# Substitutions in a minibinder against an Acinetobacter excinuclease

Target, an excinuclease from Acinetobacter: MLLKKIYLAAVLGLIGASSAYAADEAHDFNFREAVDRAVADGVLDGSVKFYLAGTRSGGKAIARGLVTNKKTNGFGKSAEKACDHVLRSALIQFQNTAKARGANAVTNLVSYYKSNTSKSTTTYECHKGTAIAGVALKGDIVRF

Starting binder: DDAYMKALVDFLDAVNAKDDSPEGKERLRRAFERFMSLGKDAAPPAMLREATQLYLDAMYGGQ

Structure prediction before any mutation:
Amino acid sequence: MLLKKIYLAAVLGLIGASSAYAADEAHDFNFREAVDRAVADGVLDGSVKFYLAGTRSGGKAIARGLVTNKKTNGFGKSAEKACDHVLRSALIQFQNTAKARGANAVTNLVSYYKSNTSKSTTTYECHKGTAIAGVALKGDIVRF
Amino acid sequence: DDAYMKALVDFLDAVNAKDDSPEGKERLRRAFERFMSLGKDAAPPAMLREATQLYLDAMYGGQ
């Protein structure tokens, strides 16, 4: 009974909150700098290259329109730190998928938060609330 | 000791798994319920609100 009452109250509170306001804030951060840091820190092994839409053409497409959507704990962290961490989570997913399927690059990367495409040749979009940060990316895995 | 923080991380891992099978949705539900149980009297209100919105989006919004 207690869990049912807590769940109901949380659902009612969320319905009101989500109909009125978004709790998070959008940030744009430099993509190449973040990827380079992730490689330098050994989080990415460098075998898969990452390219925002409009910055690299070509390659044999192995799969198109792959979406990676990640959330991380951002409580007590700056937007820059939380967003850098959650971007790394998304890039690791793309790296693993690419390697498993014989791709060596991810191209045509766009931000894809809540299915909204946001194209930039220099930045990625991150959304951070008080406690949770999220990055969503859509891109193609290719082989050059 | 922040037991609700560990539960938050476990819940976020379940969200990130994107497992839409019945088993995956059950794991997500259990992780969320565990977080809410541990966090209801300890976690910041904003954390409870954000986790709840994320849960509903993941379970019913097709995330």

All structures and binding outcomes described here are computed, not measured.

## Trial 1: Ala46→Ile, Thr52→Tyr, Leu56→Ile

All three substitutions lie in the binder's helix 3, where Ala46 rests against target Thr130, and Thr52 and Leu56 make no lasting contact. What they do, basically, is leave predicted binding about as it was, so the starting design stays.

Ile46 reaches target Tyr21 as well as Thr130, but the binder shifts and its Asn16 loses a backbone hydrogen bond to target Lys70. The gain and loss may offset each other.

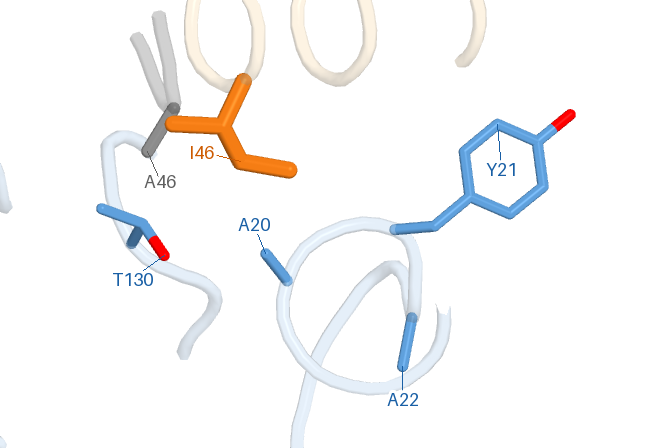
Ala46→Ile near target Tyr21 and Thr130, with the old side chain gray, the new one orange and target residues blue. Only one of the repeated predictions is pictured each time, with dashes for its possible hydrogen bonds; the text follows the consensus of the predictions, so the two can differ.

## Trial 2: Asn16→Tyr, Leu54→Val, Tyr55→Trp

Binder Asn16, in helix 1, hydrogen-bonds with target Lys70 and Lys71. In helix 3, Leu54 lies against target Lys71 and Ile132, while Tyr55 has no steady partner. Predicted affinity for this variant goes down sharply.

No reliable binding pose emerges. Tyrosine may be too large to reproduce asparagine's hydrogen bonds, and valine too short to replace leucine.

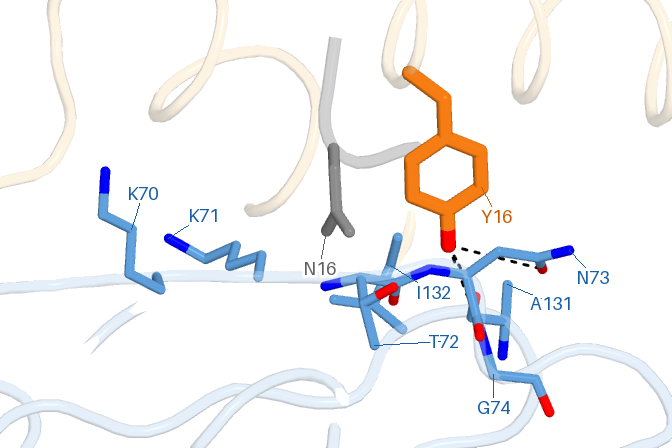
Asn16→Tyr beside target Lys70, Lys71 and Thr72.

## Trial 3: Lys40→Asp, Gln53→Trp

Neither binder Lys40 (helix 2) nor Gln53 (helix 3) consistently touches the target. Binding is evaluated for the pair, which hurts it badly in the prediction.

The binder shifts, with Trp53 only grazing target Leu12 and Lys114, and Asp40 finding no partner. These contacts do not explain the loss.

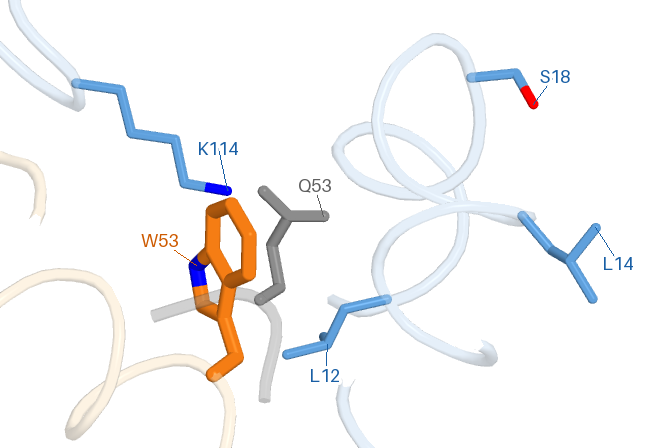
Gln53→Trp with target Leu12, Leu14 and Lys114.

## Trial 4: Lys18→Gly, Phe32→Ile

Lys18, in a binder loop, leans on target Asn69, while Phe32 in helix 2 has no regular target contact. On this prediction, the substitutions would make binding much weaker.

The binder sits differently, and Gly18 merely brushes target Lys70. Glycine removes the packing side chain and may loosen the loop, although losing Phe32 could also disturb the binder's fold.

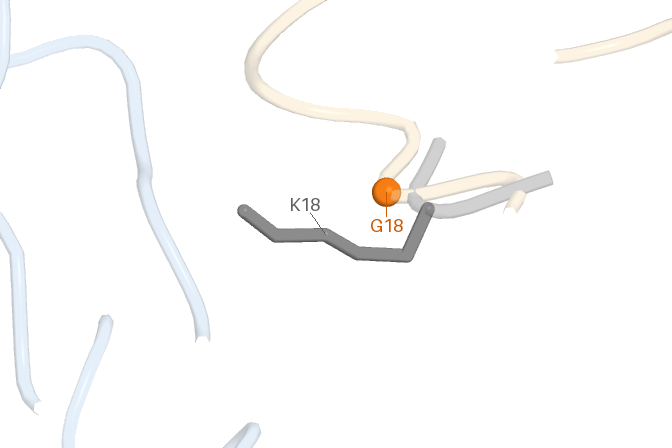
Lys18→Gly, with the old binder laid onto the new pose.

## Trial 5: Arg49→Tyr, Glu50→Leu

In binder helix 3, Arg49 has no stable contact. Glu50 nestles against target Gly129 through Ile132 and hydrogen-bonds to the backbone of Thr130, Ala131 and Ile132. Against the target, this variant is a large predicted regression from the best design so far.

The binder cannot be placed with confidence. A likely cause is that leucine's side chain cannot accept hydrogen bonds from backbone NH groups, as a carboxylate can.

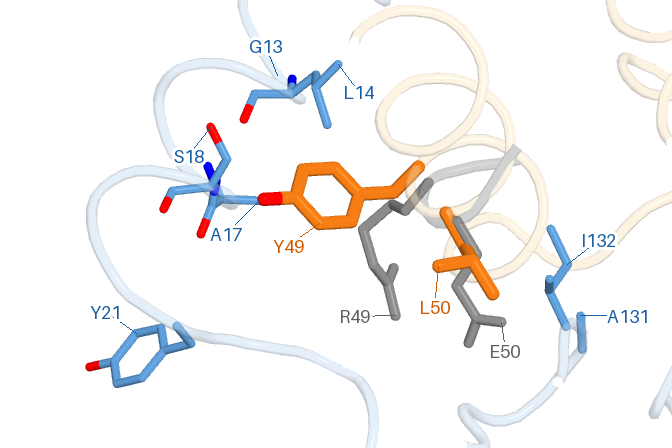
Glu50→Leu and Arg49→Tyr, laid onto the earlier pose near target Tyr21, Ala131 and Ile132.

## Trial 6: Leu8→Ala, Glu50→Gln

Binder Leu8, in helix 1, lightly touches target Asn73, and Glu50 holds the target backbone at Thr130 through Ile132. The computed verdict on this variant is a severely impaired binder.

Its pose is uncertain. Glutamine keeps glutamate's length but loses the charge and trades an acceptor oxygen for a donor group, so shape alone may not suffice. Ala8 could also contribute.

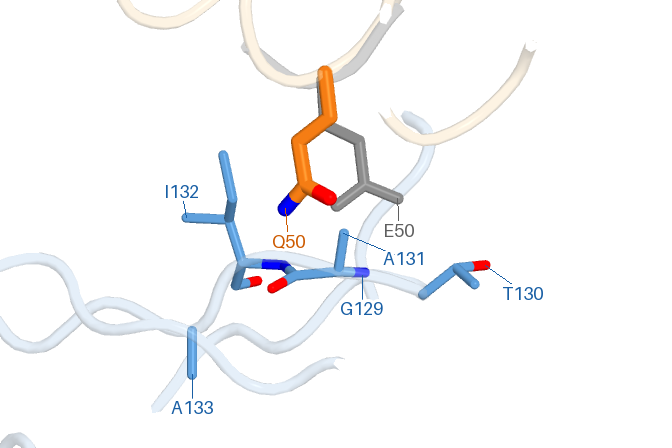
Glu50→Gln, laid onto the earlier pose beside target Gly129 through Ala133.

## Trial 7: Ala46→Gln, Glu50→Ser

Binder Ala46 and Glu50, a helical turn apart, both contact target Thr130. What these substitutions do, basically, is greatly reduce predicted binding.

No dependable complex is modelled. Serine can form hydrogen bonds, but it is probably too short to reach the backbone that glutamate holds.

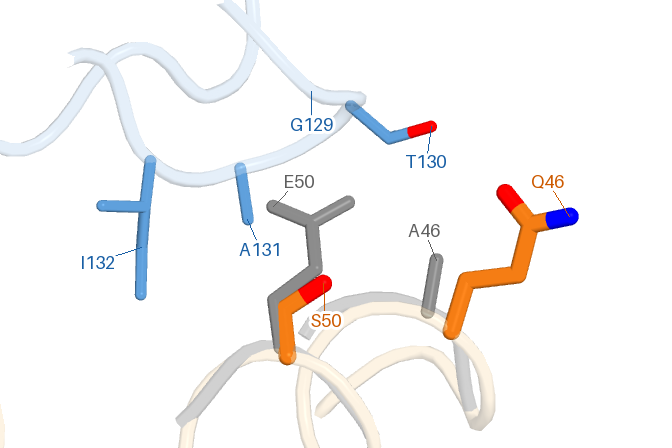
Glu50→Ser and Ala46→Gln, laid onto the earlier pose beside target Gly129 through Ile132.

## Trial 8: Leu8→His, Glu50→Gln, Ala51→Glu

Binder Leu8 skims target Asn73, and Ala51, next to the hydrogen-bonding Glu50, skims target Ile132. Predicted affinity for this variant falls steeply.

The binder finds no convincing position. A carboxylate one residue along points in another direction and apparently cannot stand in for Glu50. It may also sit poorly beside the target's nonpolar Ile132.

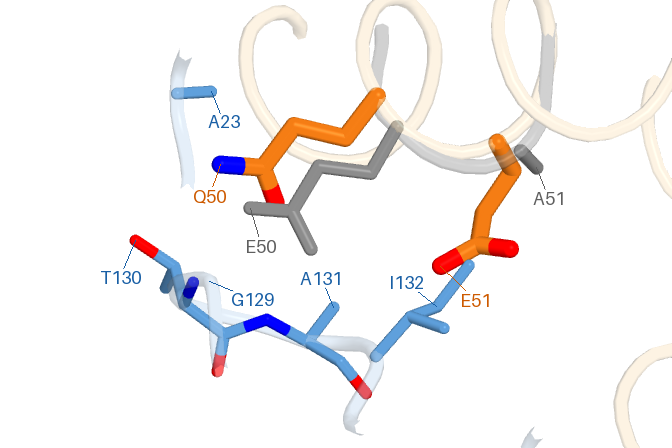
Glu50→Gln and Ala51→Glu, laid onto the earlier pose near target Thr130 through Ile132.

## Trial 9: Ala51→Ser, Thr52→Asn

In binder helix 3, Ala51 just reaches target Ile132, and Thr52 has no lasting partner. Binding is evaluated for the pair, which helps it in the prediction, and this becomes the best design so far.

Ser51 keeps the light contact, Asn52 gains none, and binder Asn16 loses its backbone hydrogen bond to target Lys70. The contacts leave the improvement unexplained.

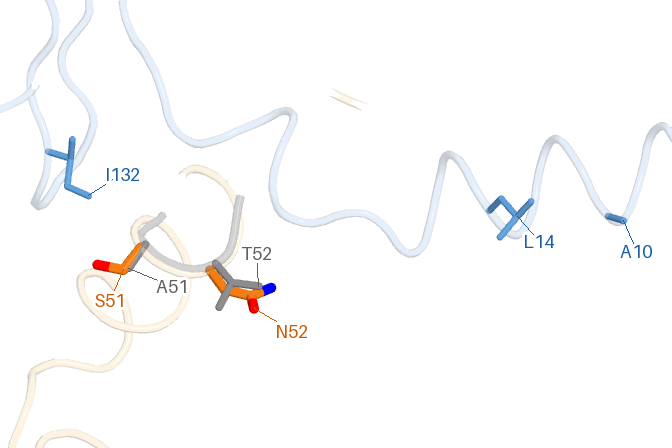
Ala51→Ser and Thr52→Asn with target Ala10, Leu14 and Ile132.

## Trial 10: Leu12→Asn, Glu50→Tyr

Binder Leu12, in helix 1, lies across target Thr72 and Asn73, while Glu50 retains its hydrogen bonds to the target backbone. On this prediction, replacing both would make binding far weaker.

There is no trustworthy pose. Tyrosine's bulky, neutral ring is probably a poor match for the carboxylate's site, and Asn12 gives up nonpolar surface facing the target strand.

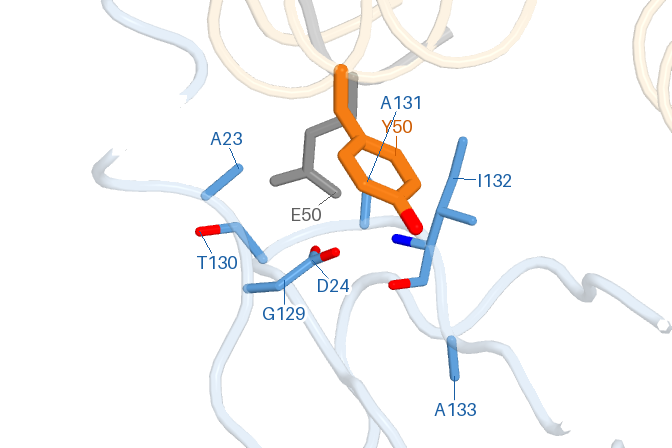
Glu50→Tyr, laid onto the earlier pose near target Gly129 through Ala133.

## Trial 11: Asn16→Arg, Glu50→Asp

Binder Asn16 contacts target Lys70 and hydrogen-bonds to the Lys71 backbone, while Glu50 bonds to target Thr130 through Ile132. The variant is a major predicted step back from the best design so far.

Its placement is unresolved. Aspartate keeps the charge but is one carbon shorter, which suggests that reach matters too. The long Arg16 could equally be responsible.

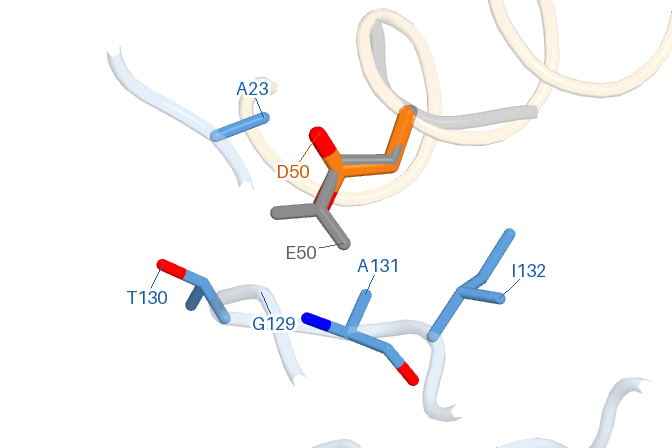
Glu50→Asp, laid onto the earlier pose near target Gly129 through Ile132.

## Trial 12: Ser51→Ile, Asp57→Thr

In binder helix 3, Ser51 and Asp57 make glancing contact with target Ile132 and Lys114, respectively. The predicted verdict on this variant is a much poorer binder.

No clear pose results. Isoleucine may crowd a spot that accommodates alanine or serine, and Thr57 removes a negative charge near the target lysine.

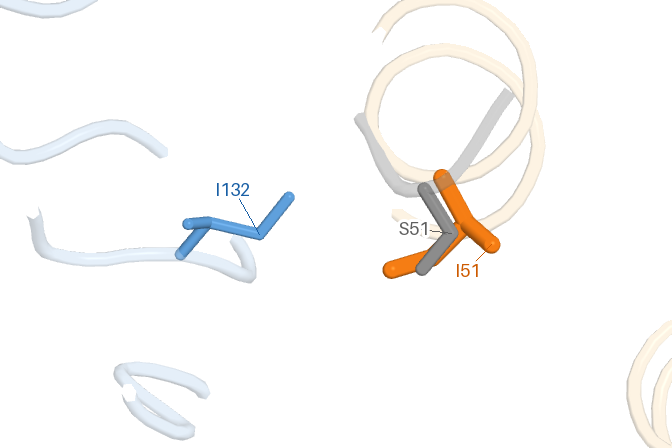
Ser51→Ile beside target Ile132.

## Trial 13: Pro44→Thr, Gln53→Ile, Leu54→Ala

Pro44, in a binder loop, sits against target Phe75. Binder Leu54 meets target Lys71 and Ile132, and Gln53 has no steady contact. What the substitutions do, basically, is cut predicted binding drastically.

Thr44 and Ile53 hold nothing, and Ala54 keeps only Lys71. As the binder shifts, its Leu12 gains target Ile132 but its Lys18 leaves target Asn69. Lost nonpolar packing at positions 44 and 54 is a plausible cause.

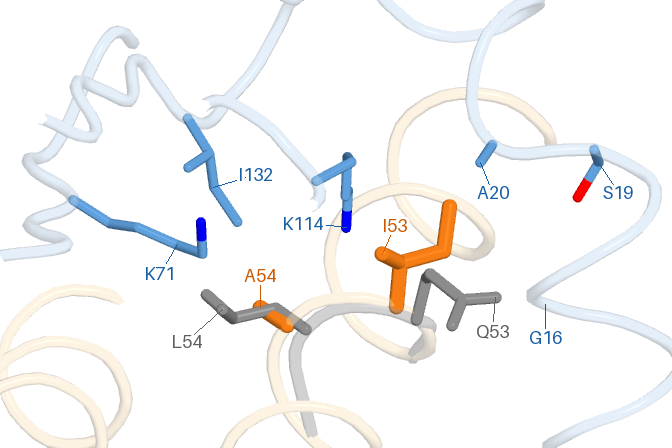
Leu54→Ala and Gln53→Ile near target Lys71, Lys114 and Ile132, with the old binder laid onto the new pose.

## Trial 14: Lys6→Arg, Val9→Asp, Gly62→Asp

Binder Lys6 and Val9 (helix 1) and Gly62 (helix 3) all lack persistent target contacts. Predicted affinity for this variant goes up, and all three substitutions are carried forward.

The pose shifts and Asp9 hydrogen-bonds to target Asn73, which valine's side chain cannot do. Arg6 and Asp62 remain unpaired. The new bond may explain the gain, though its effect is not isolated.

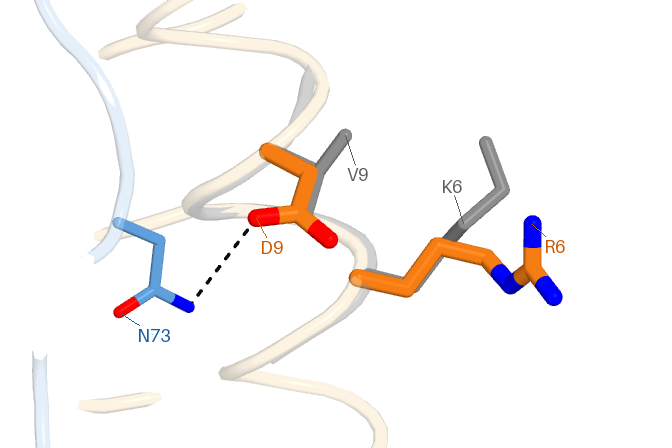
Val9→Asp and Lys6→Arg near target Asn73, with the old binder laid onto the new pose.

## Trial 15: Glu33→Met, Leu56→His

Binder Glu33, in helix 2, has no stable target partner, while Leu56 now rests on target Val11. Binding is evaluated for the pair, which neither clearly helps nor hurts in the prediction, and neither is kept.

The binder shifts and His56 loses Val11, suggesting that this contact contributes little.

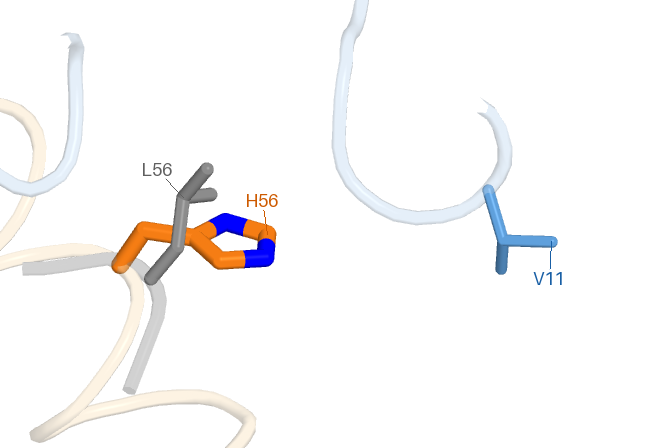
Leu56→His beside target Val11.

## Trial 16: Leu8→Phe, Tyr55→Met

In the best design so far, binder Leu8 packs against target Asn73, and Tyr55 against target Tyr7. On this prediction, the substitutions would make binding stronger, and both are kept.

Phe8 holds Asn73 and also reaches target Ala131 and Ile132, while Met55 has no lasting contact. The larger ring probably fills nonpolar space between the two target segments, although Met55 may share the credit.

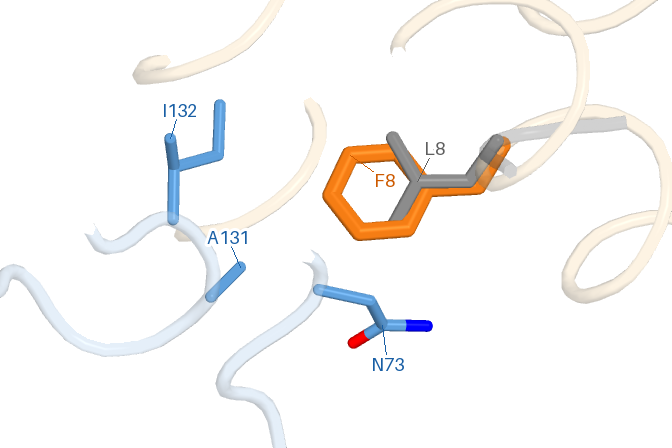
Leu8→Phe with target Asn73, Ala131 and Ile132.

## Trial 17: Pro44→Ile, Glu50→Gln, Leu54→Ile

Binder Pro44 touches target Phe75, Glu50 bonds to the target backbone, and Leu54 contacts target Lys71 and Ile132. Against the target, the variant is a severe predicted regression from the best design so far.

No pose can be assigned reliably. Positions 44 and 54 stay nonpolar, so the missing carboxylate is again the leading suspect, though their altered shapes may matter.

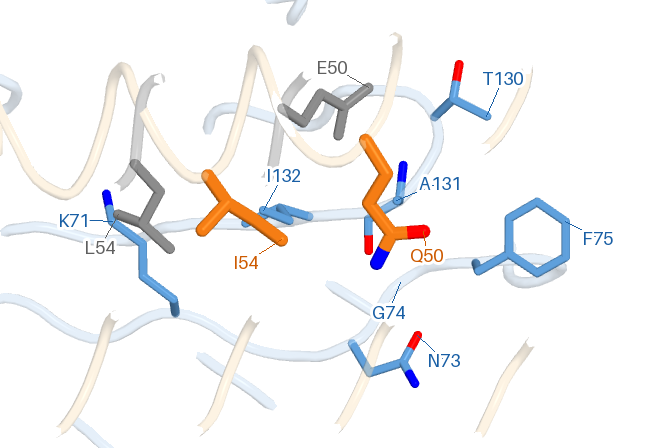
Glu50→Gln and Leu54→Ile, laid onto the earlier pose near target Lys71 and Thr130 through Ile132.

## Trial 18: Glu26→Tyr, Glu33→Met

Both glutamates lie in binder helix 2, without sustained target contact. The computed verdict is a roughly equivalent binder, so the best design so far stands.

Neither new side chain engages the target. Elsewhere, binder Asp62 gains a hydrogen bond to target Ser115, and binder Gln63 a backbone hydrogen bond to target Asn69, with no evident benefit.

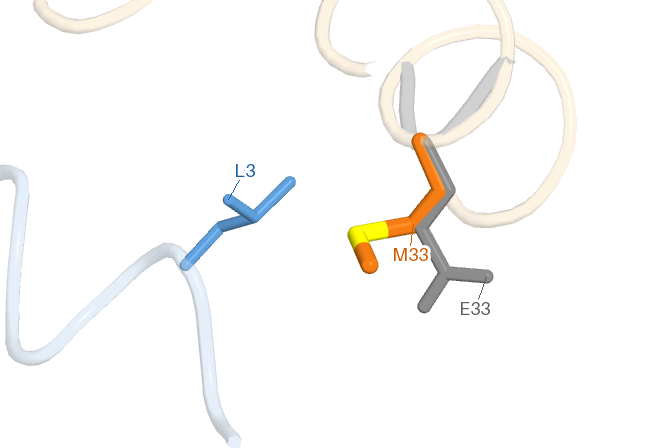
Glu33→Met near target Leu3, with the old binder laid onto the new pose.

## The final design

The best design overall comes from trial 16: DDAYMRAFDDFLDAVNAKDDSPEGKERLRRAFERFMSLGKDAAPPAMLRESNQLMLDAMYGDQ

It carries Lys6→Arg, Leu8→Phe, Val9→Asp, Ala51→Ser, Thr52→Asn, Tyr55→Met and Gly62→Asp. It is predicted to bind far better than the starting design, with a confidently modelled interface.

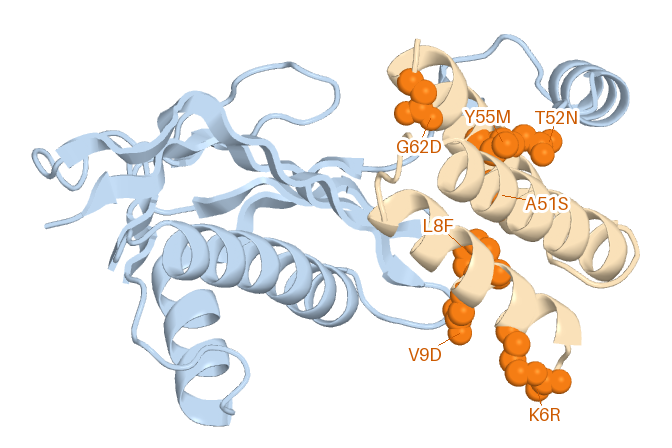
The final complex, with the target pale blue, the binder pale orange and side chains that differ from the start as orange spheres.

## What this target wants from a binder

The predictions favor glutamate at binder position 50, apparently for the charge and reach to hydrogen-bond with the backbone of target Thr130 through Ile132. Every variant with leucine, glutamine, serine, tyrosine or aspartate there fares far worse, although each also carries other substitutions.

Around it, they favor nonpolar packing. Binder Phe8, Leu12 and Leu54 gather at target Ile132, binder Pro44 and Met47 cover target Phe75, and binder Ala46 meets target Thr130. Polar residues complete the modelled interface: binder Asp9 hydrogen-bonds to target Asn73, Asn16 bonds to target Lys70 and Lys71, Lys18 rests on target Asn69, Gln53 lies against target Tyr21, and Asp57 forms a salt bridge with target Lys114.

With the caution that all substitutions come in groups, the predictions favor keeping position 51 small, avoiding bulky replacements at 16 and 53, and not shortening Lys18 or Leu54. Larger nonpolar side chains at 26 and 33 bring no predicted gain.